Substitutions in a minibinder against a LysR family transcriptional regulator

A tyrosine in a short loop between helices marks the binding site on this target, a LysR family transcriptional regulator from Eubacteriales. The structures and binding effects described here all come from calculation rather than experiment.

Target sequence: MVKPMMTVDDVAEVLAYSKSHSYKIIERLNKELESKGYLTRPGMISRKYFYERTGLEMPPEEKGGTANEG

Starting binder, 91 residues: SKEDKAEIKELMREIFGKNAEKYEEMEKASPELKKAALALFRPLLKEYKKNGGKLTADAVREIFEAFKKENPNIAIVFEYLIEKYIERLEQ

Predicted starting complex, target first:
Amino acid sequence: MVKPMMTVDDVAEVLAYSKSHSYKIIERLNKELESKGYLTRPGMISRKYFYERTGLEMPPEEKGGTANEG
Amino acid sequence: SKEDKAEIKELMREIFGKNAEKYEEMEKASPELKKAALALFRPLLKEYKKNGGKLTADAVREIFEAFKKENPNIAIVFEYLIEKYIERLEQ
């Protein structure tokens, strides 16, 4: 199971944005979620919502992650 | 089509400055994002050339609204960069 939440860094990597612009995208997406009654956190966005809302395809790297525990 | 992409690349640099290189990398990483970027920047390039290397805020708005109708989901990726550019054009 991949991470359910994306950080500013995760979004910046996917979109090739600066951190500043990535934060603004997350902010806009979270405002949409909040208007629908969902709880959100600054600087983090639902991975499911991010890909559904943007229409982007999730890269294989993000699909195949398995957490290692030490 | 390679020549078109090179001209789009230069237009992106003139319009968006340092952010243009990030959009070029995003274009390479996702076929859907690449298609969307071309769908946005080809009309922008055409208008830019038609007007002697210039764009107006109204023309950019009109082109982006048409882009949003055809690409309603991915448009959010480009939206605030276009808004920032329009702000610069209106100064």

In the starting model, target Tyr17 meets binder Lys22 and Tyr23, in a loop, and Val77, in helix 4. That helix also lies against target His21, Arg28, Arg53 and Thr54. Each design modifies the incumbent, the best binder so far, and is compared with it.

The L33S change seems to hurt predicted binding badly. Binder Leu33, in helix 2, only grazes target Leu56, and the serine design cannot be placed reliably on the target. So small a contact does not explain the loss, though leucine may also support the binder's fold.

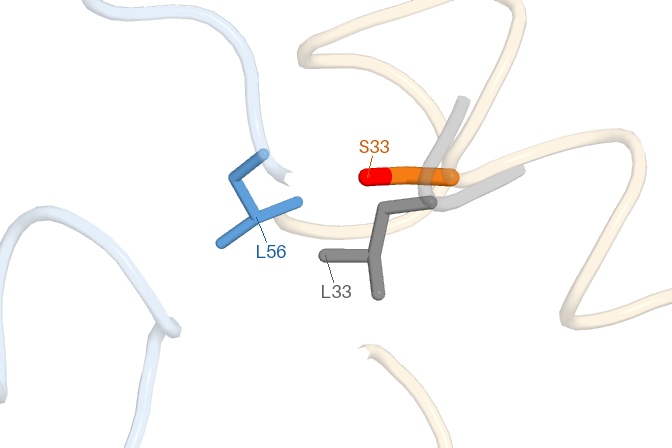
L33S near target Leu56, overlaid on the earlier pose, with the old side chain gray, the new one orange and target residues blue. Dashes in these pictures mark polar contacts in a single prediction; the text follows the consensus of the predictions, so the two can differ.

N73L is predicted to make the binder bind far worse. Binder Asn73, in helix 4, rests against target Arg53 and Thr54 and hydrogen bonds to Arg53 through its backbone. Leucine yields no dependable complex, perhaps because it is nonpolar in polar surroundings.

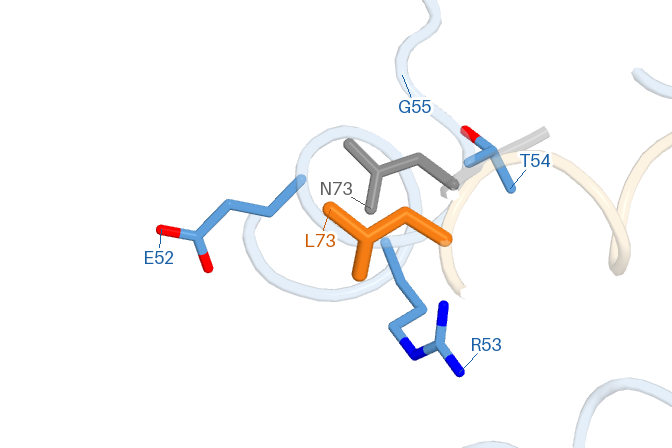
N73L beside target Glu52, Arg53, Thr54 and Gly55.

With N73K, computed affinity improves. Lysine keeps the bond to target Arg53 and the contact with Thr54, and also reaches Gly55 and hydrogen bonds to the backbone of Glu52. Its length and terminal amine plausibly account for the gain, and this design becomes the incumbent.

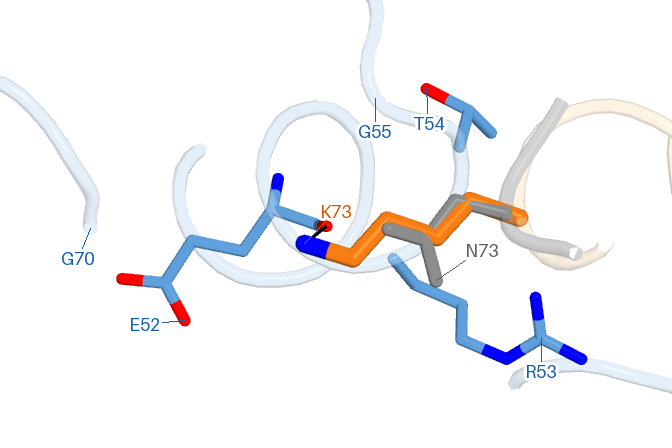
N73K with target Glu52, Arg53, Thr54 and Gly55.

Swapping in L33F, K73R and I76D is expected to leave a much weaker binder, with no credible pose. In the incumbent, Leu33 touches target Leu15, Lys73 bonds to the Glu52 backbone, and Ile76, in helix 4, lies against Leu29 and Arg53. Added bulk or a charge in place of isoleucine could be responsible, but the effects cannot be separated.

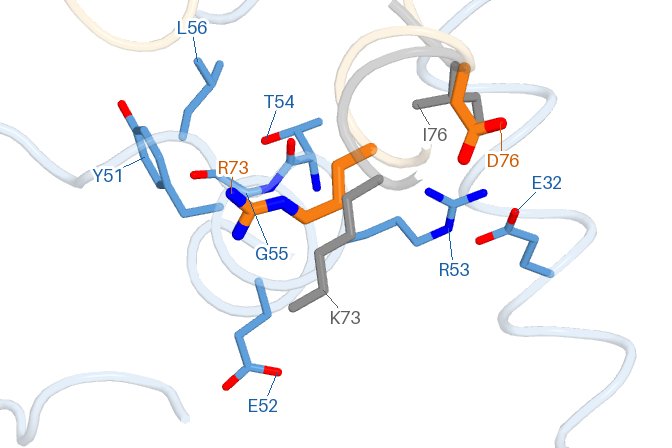
I76D and K73R overlaid on the earlier pose, near target Glu32, Glu52, Arg53 and Thr54.

The L33K change appears to hurt binding in the model. Lysine retains leucine's contact with target Leu15 and adds a hydrogen bond to its backbone. However, although binder Ile76 now touches target Arg28, Tyr80 and Glu83 lose their hold on it, and Lys73 loses its bond to Glu52. The new bond seems not to repay these losses.

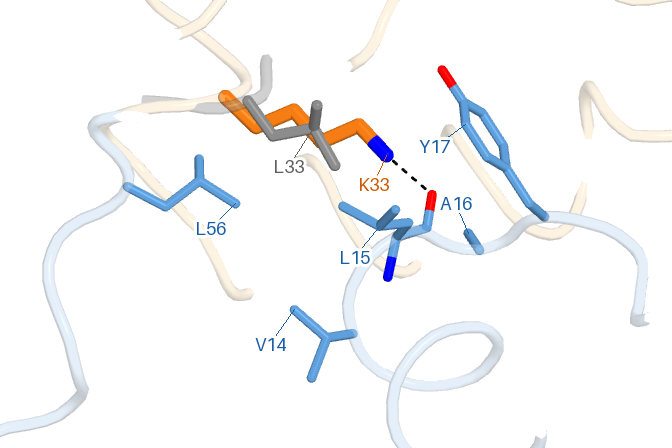
L33K beside target Val14, Leu15, Ala16 and Leu56.

L81M makes no clear difference to predicted binding. Binder Leu81, in helix 4, contacts target His21, and the similarly hydrophobic methionine also reaches Tyr17. The extra contact brings no evident benefit, and leucine stays.

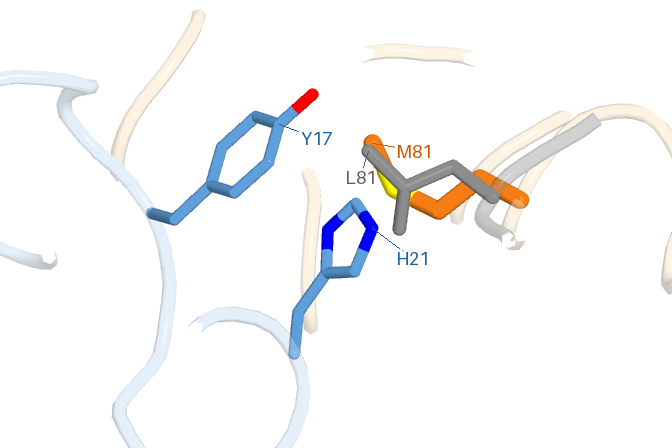
L81M with target Tyr17 and His21.

With N19P, K73H and I74T, computed affinity falls sharply and the pose becomes uncertain. Binder Asn19, in the loop, normally hydrogen bonds to target Ser18 and touches His21, while Lys73 bonds to the Glu52 backbone. Ile74, in helix 4, contacts target Thr54 and Leu56 and shares a backbone hydrogen bond with Thr54. Any of the substitutions could cause the loss.

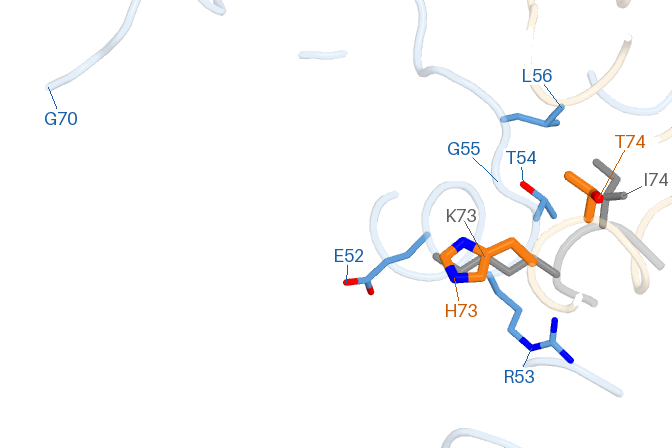
K73H and I74T near target Glu52, Arg53, Thr54 and Leu56.

Introducing Y23F, L33V and E83N should, by prediction, give a far weaker binder. Binder Tyr23 loses its hydroxyl beside target Tyr17, Leu33 is shortened beside Leu15, and Glu83, in helix 4, gives up the charge that pairs with Arg28. No reliable complex emerges, and no single substitution can be blamed.

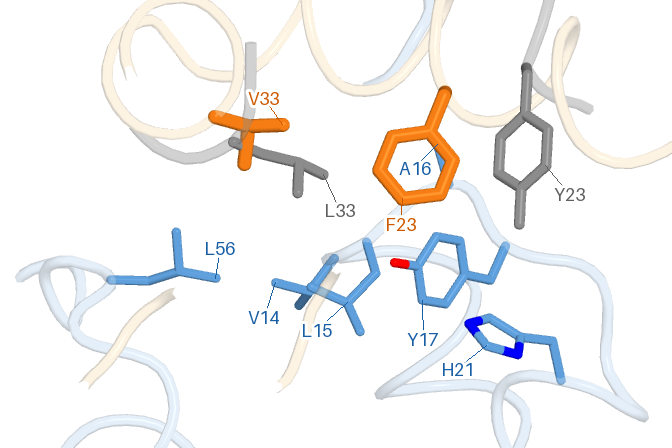
Y23F and L33V near target Leu15, Tyr17 and Leu56.

The E32Q change seems to help predicted binding. Binder Glu32, in helix 2, sits against the like charge of target Glu57. Neutral glutamine hydrogen bonds to the backbones of Gly55 and Glu57 and contacts Leu56. Relief of repulsion and the new bonds probably outweigh the lost contacts of binder Lys22 with target Tyr17 and binder Ile74 with target Thr54. The incumbent now carries N73K and E32Q.

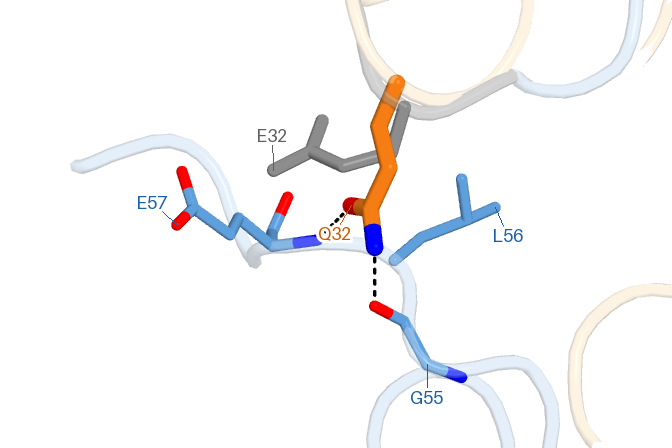
E32Q with target Gly55, Leu56 and Glu57.

L81M, on this new background, is predicted to bind about equally well. Methionine again adds target Tyr17 to leucine's contact with His21, suggesting that either side chain suits the position. It is not retained here.

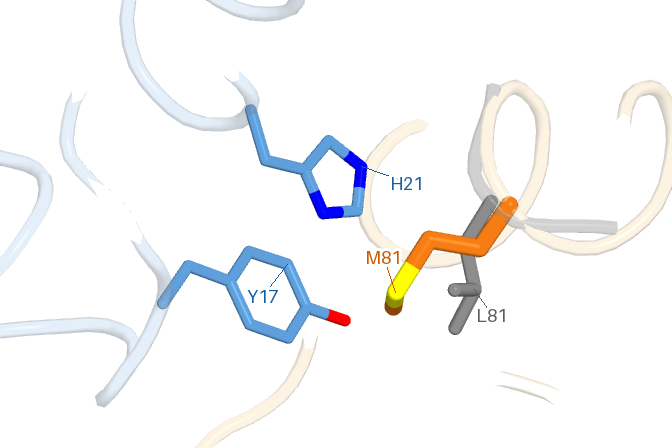
L81M beside target Tyr17 and His21.

With K22I, computed affinity is maintained. Binder Lys22 merely brushes target Ala16, Tyr17 and Ser18, and isoleucine makes no lasting contact. There is apparently little to lose, and lysine stays.

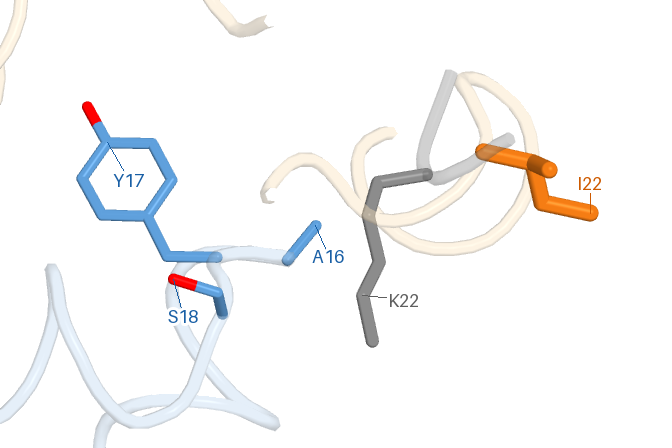
K22I near target Ala16, Tyr17 and Ser18.

Swapping in I74T alone is expected to weaken binding greatly. Binder Ile74 covers target Leu56 while its backbone bonds to Thr54, whereas the threonine design has no trustworthy pose. A smaller, more polar side chain probably gives up hydrophobic packing that holds these backbones together.

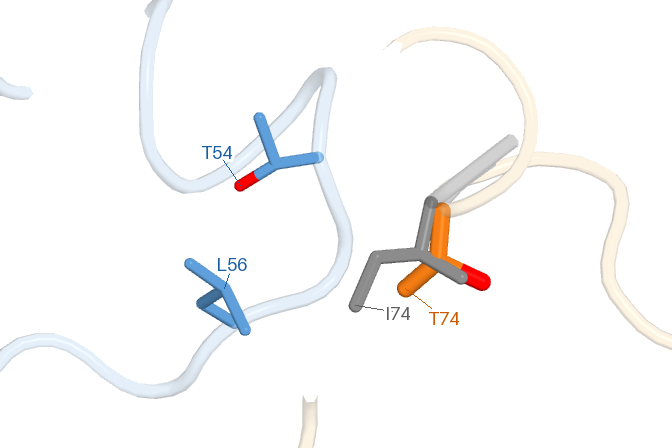
I74T with target Thr54 and Leu56.

The I76N change appears to hurt modelled binding severely. Binder Ile76 lies along target Arg53, and asparagine leaves the complex poorly defined. Arginine's hydrocarbon stem may need a nonpolar partner here, which would also fit the earlier loss in the design containing I76D.

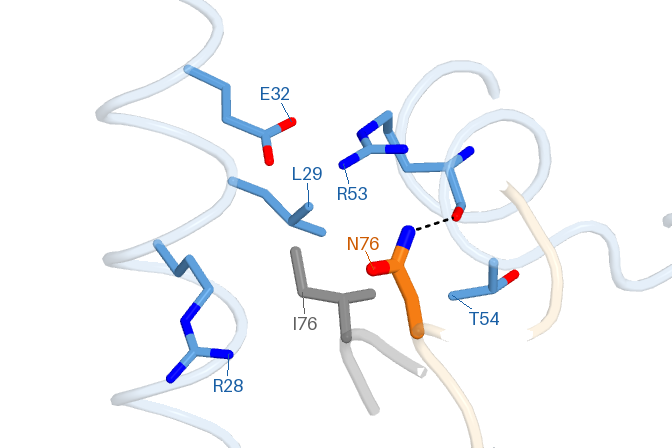
I76N among target Arg28, Leu29, Arg53 and Thr54.

L33N is predicted to make binding far worse. Leucine's contact with target Leu15 gives way to a design with no convincing pose. Serine, lysine and asparagine each do worse than leucine, suggesting a hydrophobic requirement that the long stem of lysine partly meets.

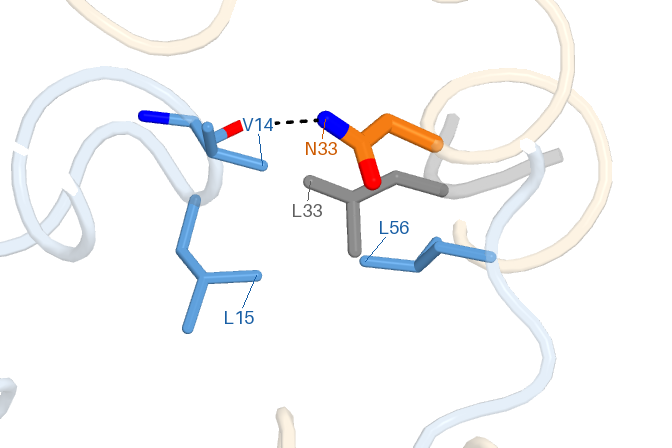
L33N near target Val14, Leu15 and Leu56.

With K22L, computed affinity holds steady. Leucine replaces lysine's glancing contacts with packing against target Tyr17, but this brings no clear gain and is not kept.

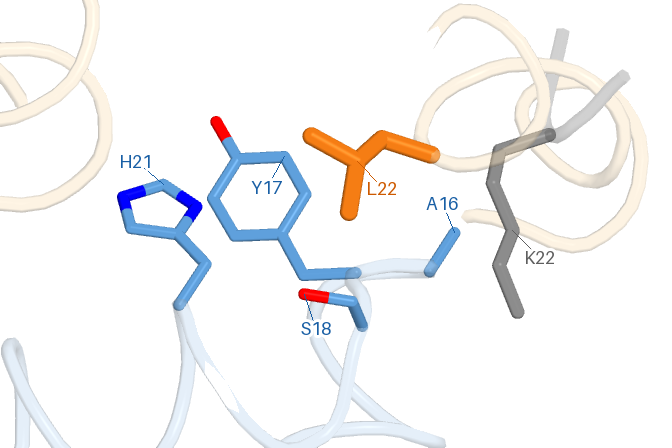
K22L near target Ala16, Tyr17 and Ser18, with the old binder overlaid on the new pose.

Swapping in K22Q is expected to leave an equally good binder. Glutamine touches target Ala16 and hydrogen bonds to its backbone, while binder Met26 gains contact with Tyr17. Position 22 seems indifferent to these chemistries, and the incumbent stands.

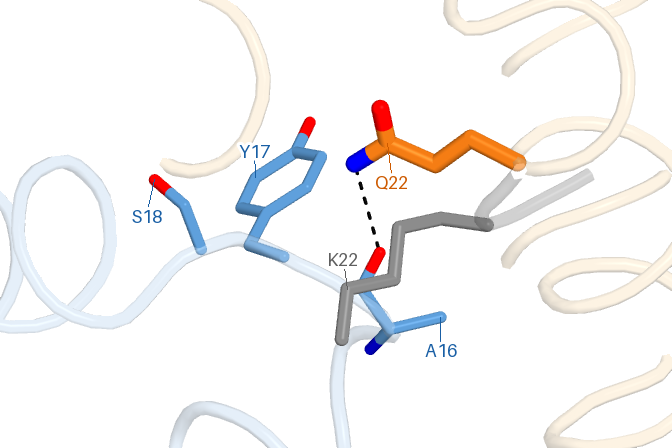
K22Q beside target Ala16, Tyr17 and Ser18.

The combined Y23E, E24L and L81M change seems to help predicted binding greatly. In the incumbent, loop residues Tyr23 and Glu24 have no persistent target contact. Now Glu23 hydrogen bonds to target Ser18 and His21 and pairs its backbone with that of Ser18, while Leu24 settles against Ala16 and Tyr17. Binder Glu25 gains a backbone pairing with target Ala16, and Ile76 gains contact with Thr54.

Binder Met81 only skims target Tyr17 and His21, where leucine rested on His21. Since L81M was neutral alone, the newly engaged loop is the likelier source of the gain, although neither loop substitution can be credited separately. All three enter the incumbent.

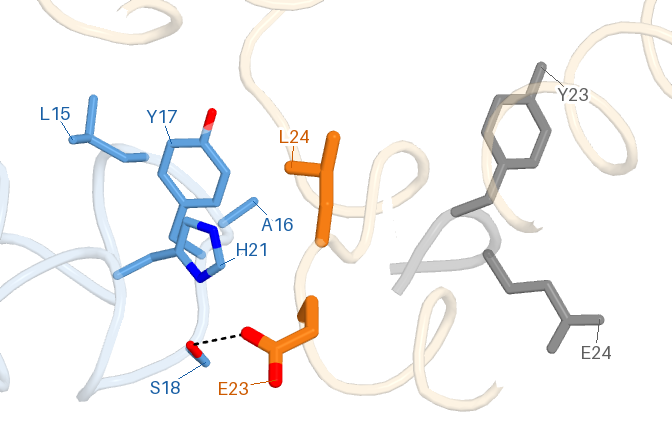
Y23E and E24L with target Ala16, Tyr17, Ser18 and His21, the old binder overlaid on the new pose.

E23D is predicted to make the binder bind worse. Aspartate keeps the charge and the hydrogen bonds to target Ser18, but loses both the bond to His21 and the packing against it. The shorter side chain apparently cannot span the two residues, so glutamate stays.

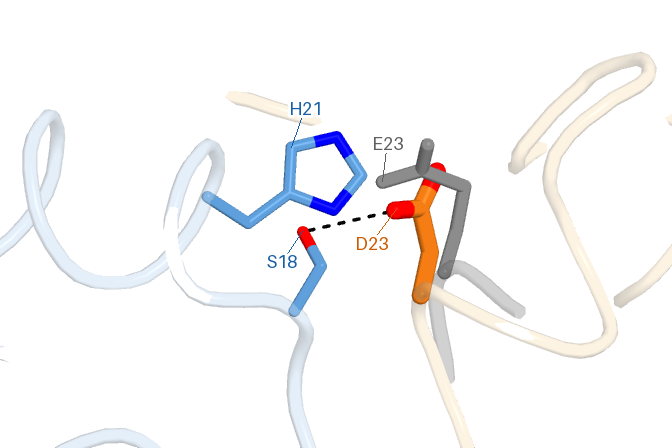
E23D with target Ser18 and His21.

The best design overall carries Y23E, E24L, E32Q, N73K and L81M. It is predicted to bind far better than the starting binder, with a confidently modelled interface.

Final sequence: SKEDKAEIKELMREIFGKNAEKELEMEKASPQLKKAALALFRPLLKEYKKNGGKLTADAVREIFEAFKKENPKIAIVFEYMIEKYIERLEQ

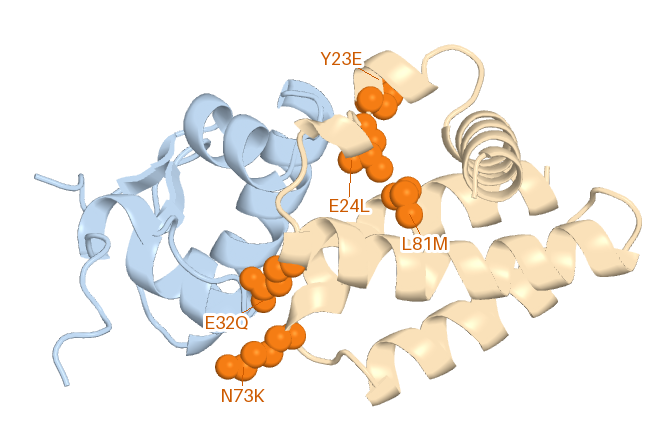
The final complex, with the target pale blue, the binder pale orange and side chains that differ from the start as orange spheres.

The predictions favor a binder that engages both the Ala16 to Ser18 loop and the Glu52 to Glu57 stretch of this target. At the first, the binder loop pairs backbone to backbone, with a glutamate at position 23 long enough to reach target Ser18 and His21, accompanied by leucine at 24 against Ala16 and Tyr17. At the second, exposed target backbone is best served by lysine at binder position 73 and neutral glutamine at 32.

Hydrophobic side chains are favored at binder positions 33, 74 and 76, facing target Leu15, Leu56 and Arg53 respectively. Binder Phe16, Val77 and Tyr80 add packing around target Tyr17 and His21, and Glu79 and Glu83 form salt bridges with Arg28, though none of these is tested alone. Positions 22 and 81 tolerate the substitutions tried. The models argue against polar residues at 33, 74 or 76, leucine at 73, a shorter acid at 23, and a negative charge beside target Glu57.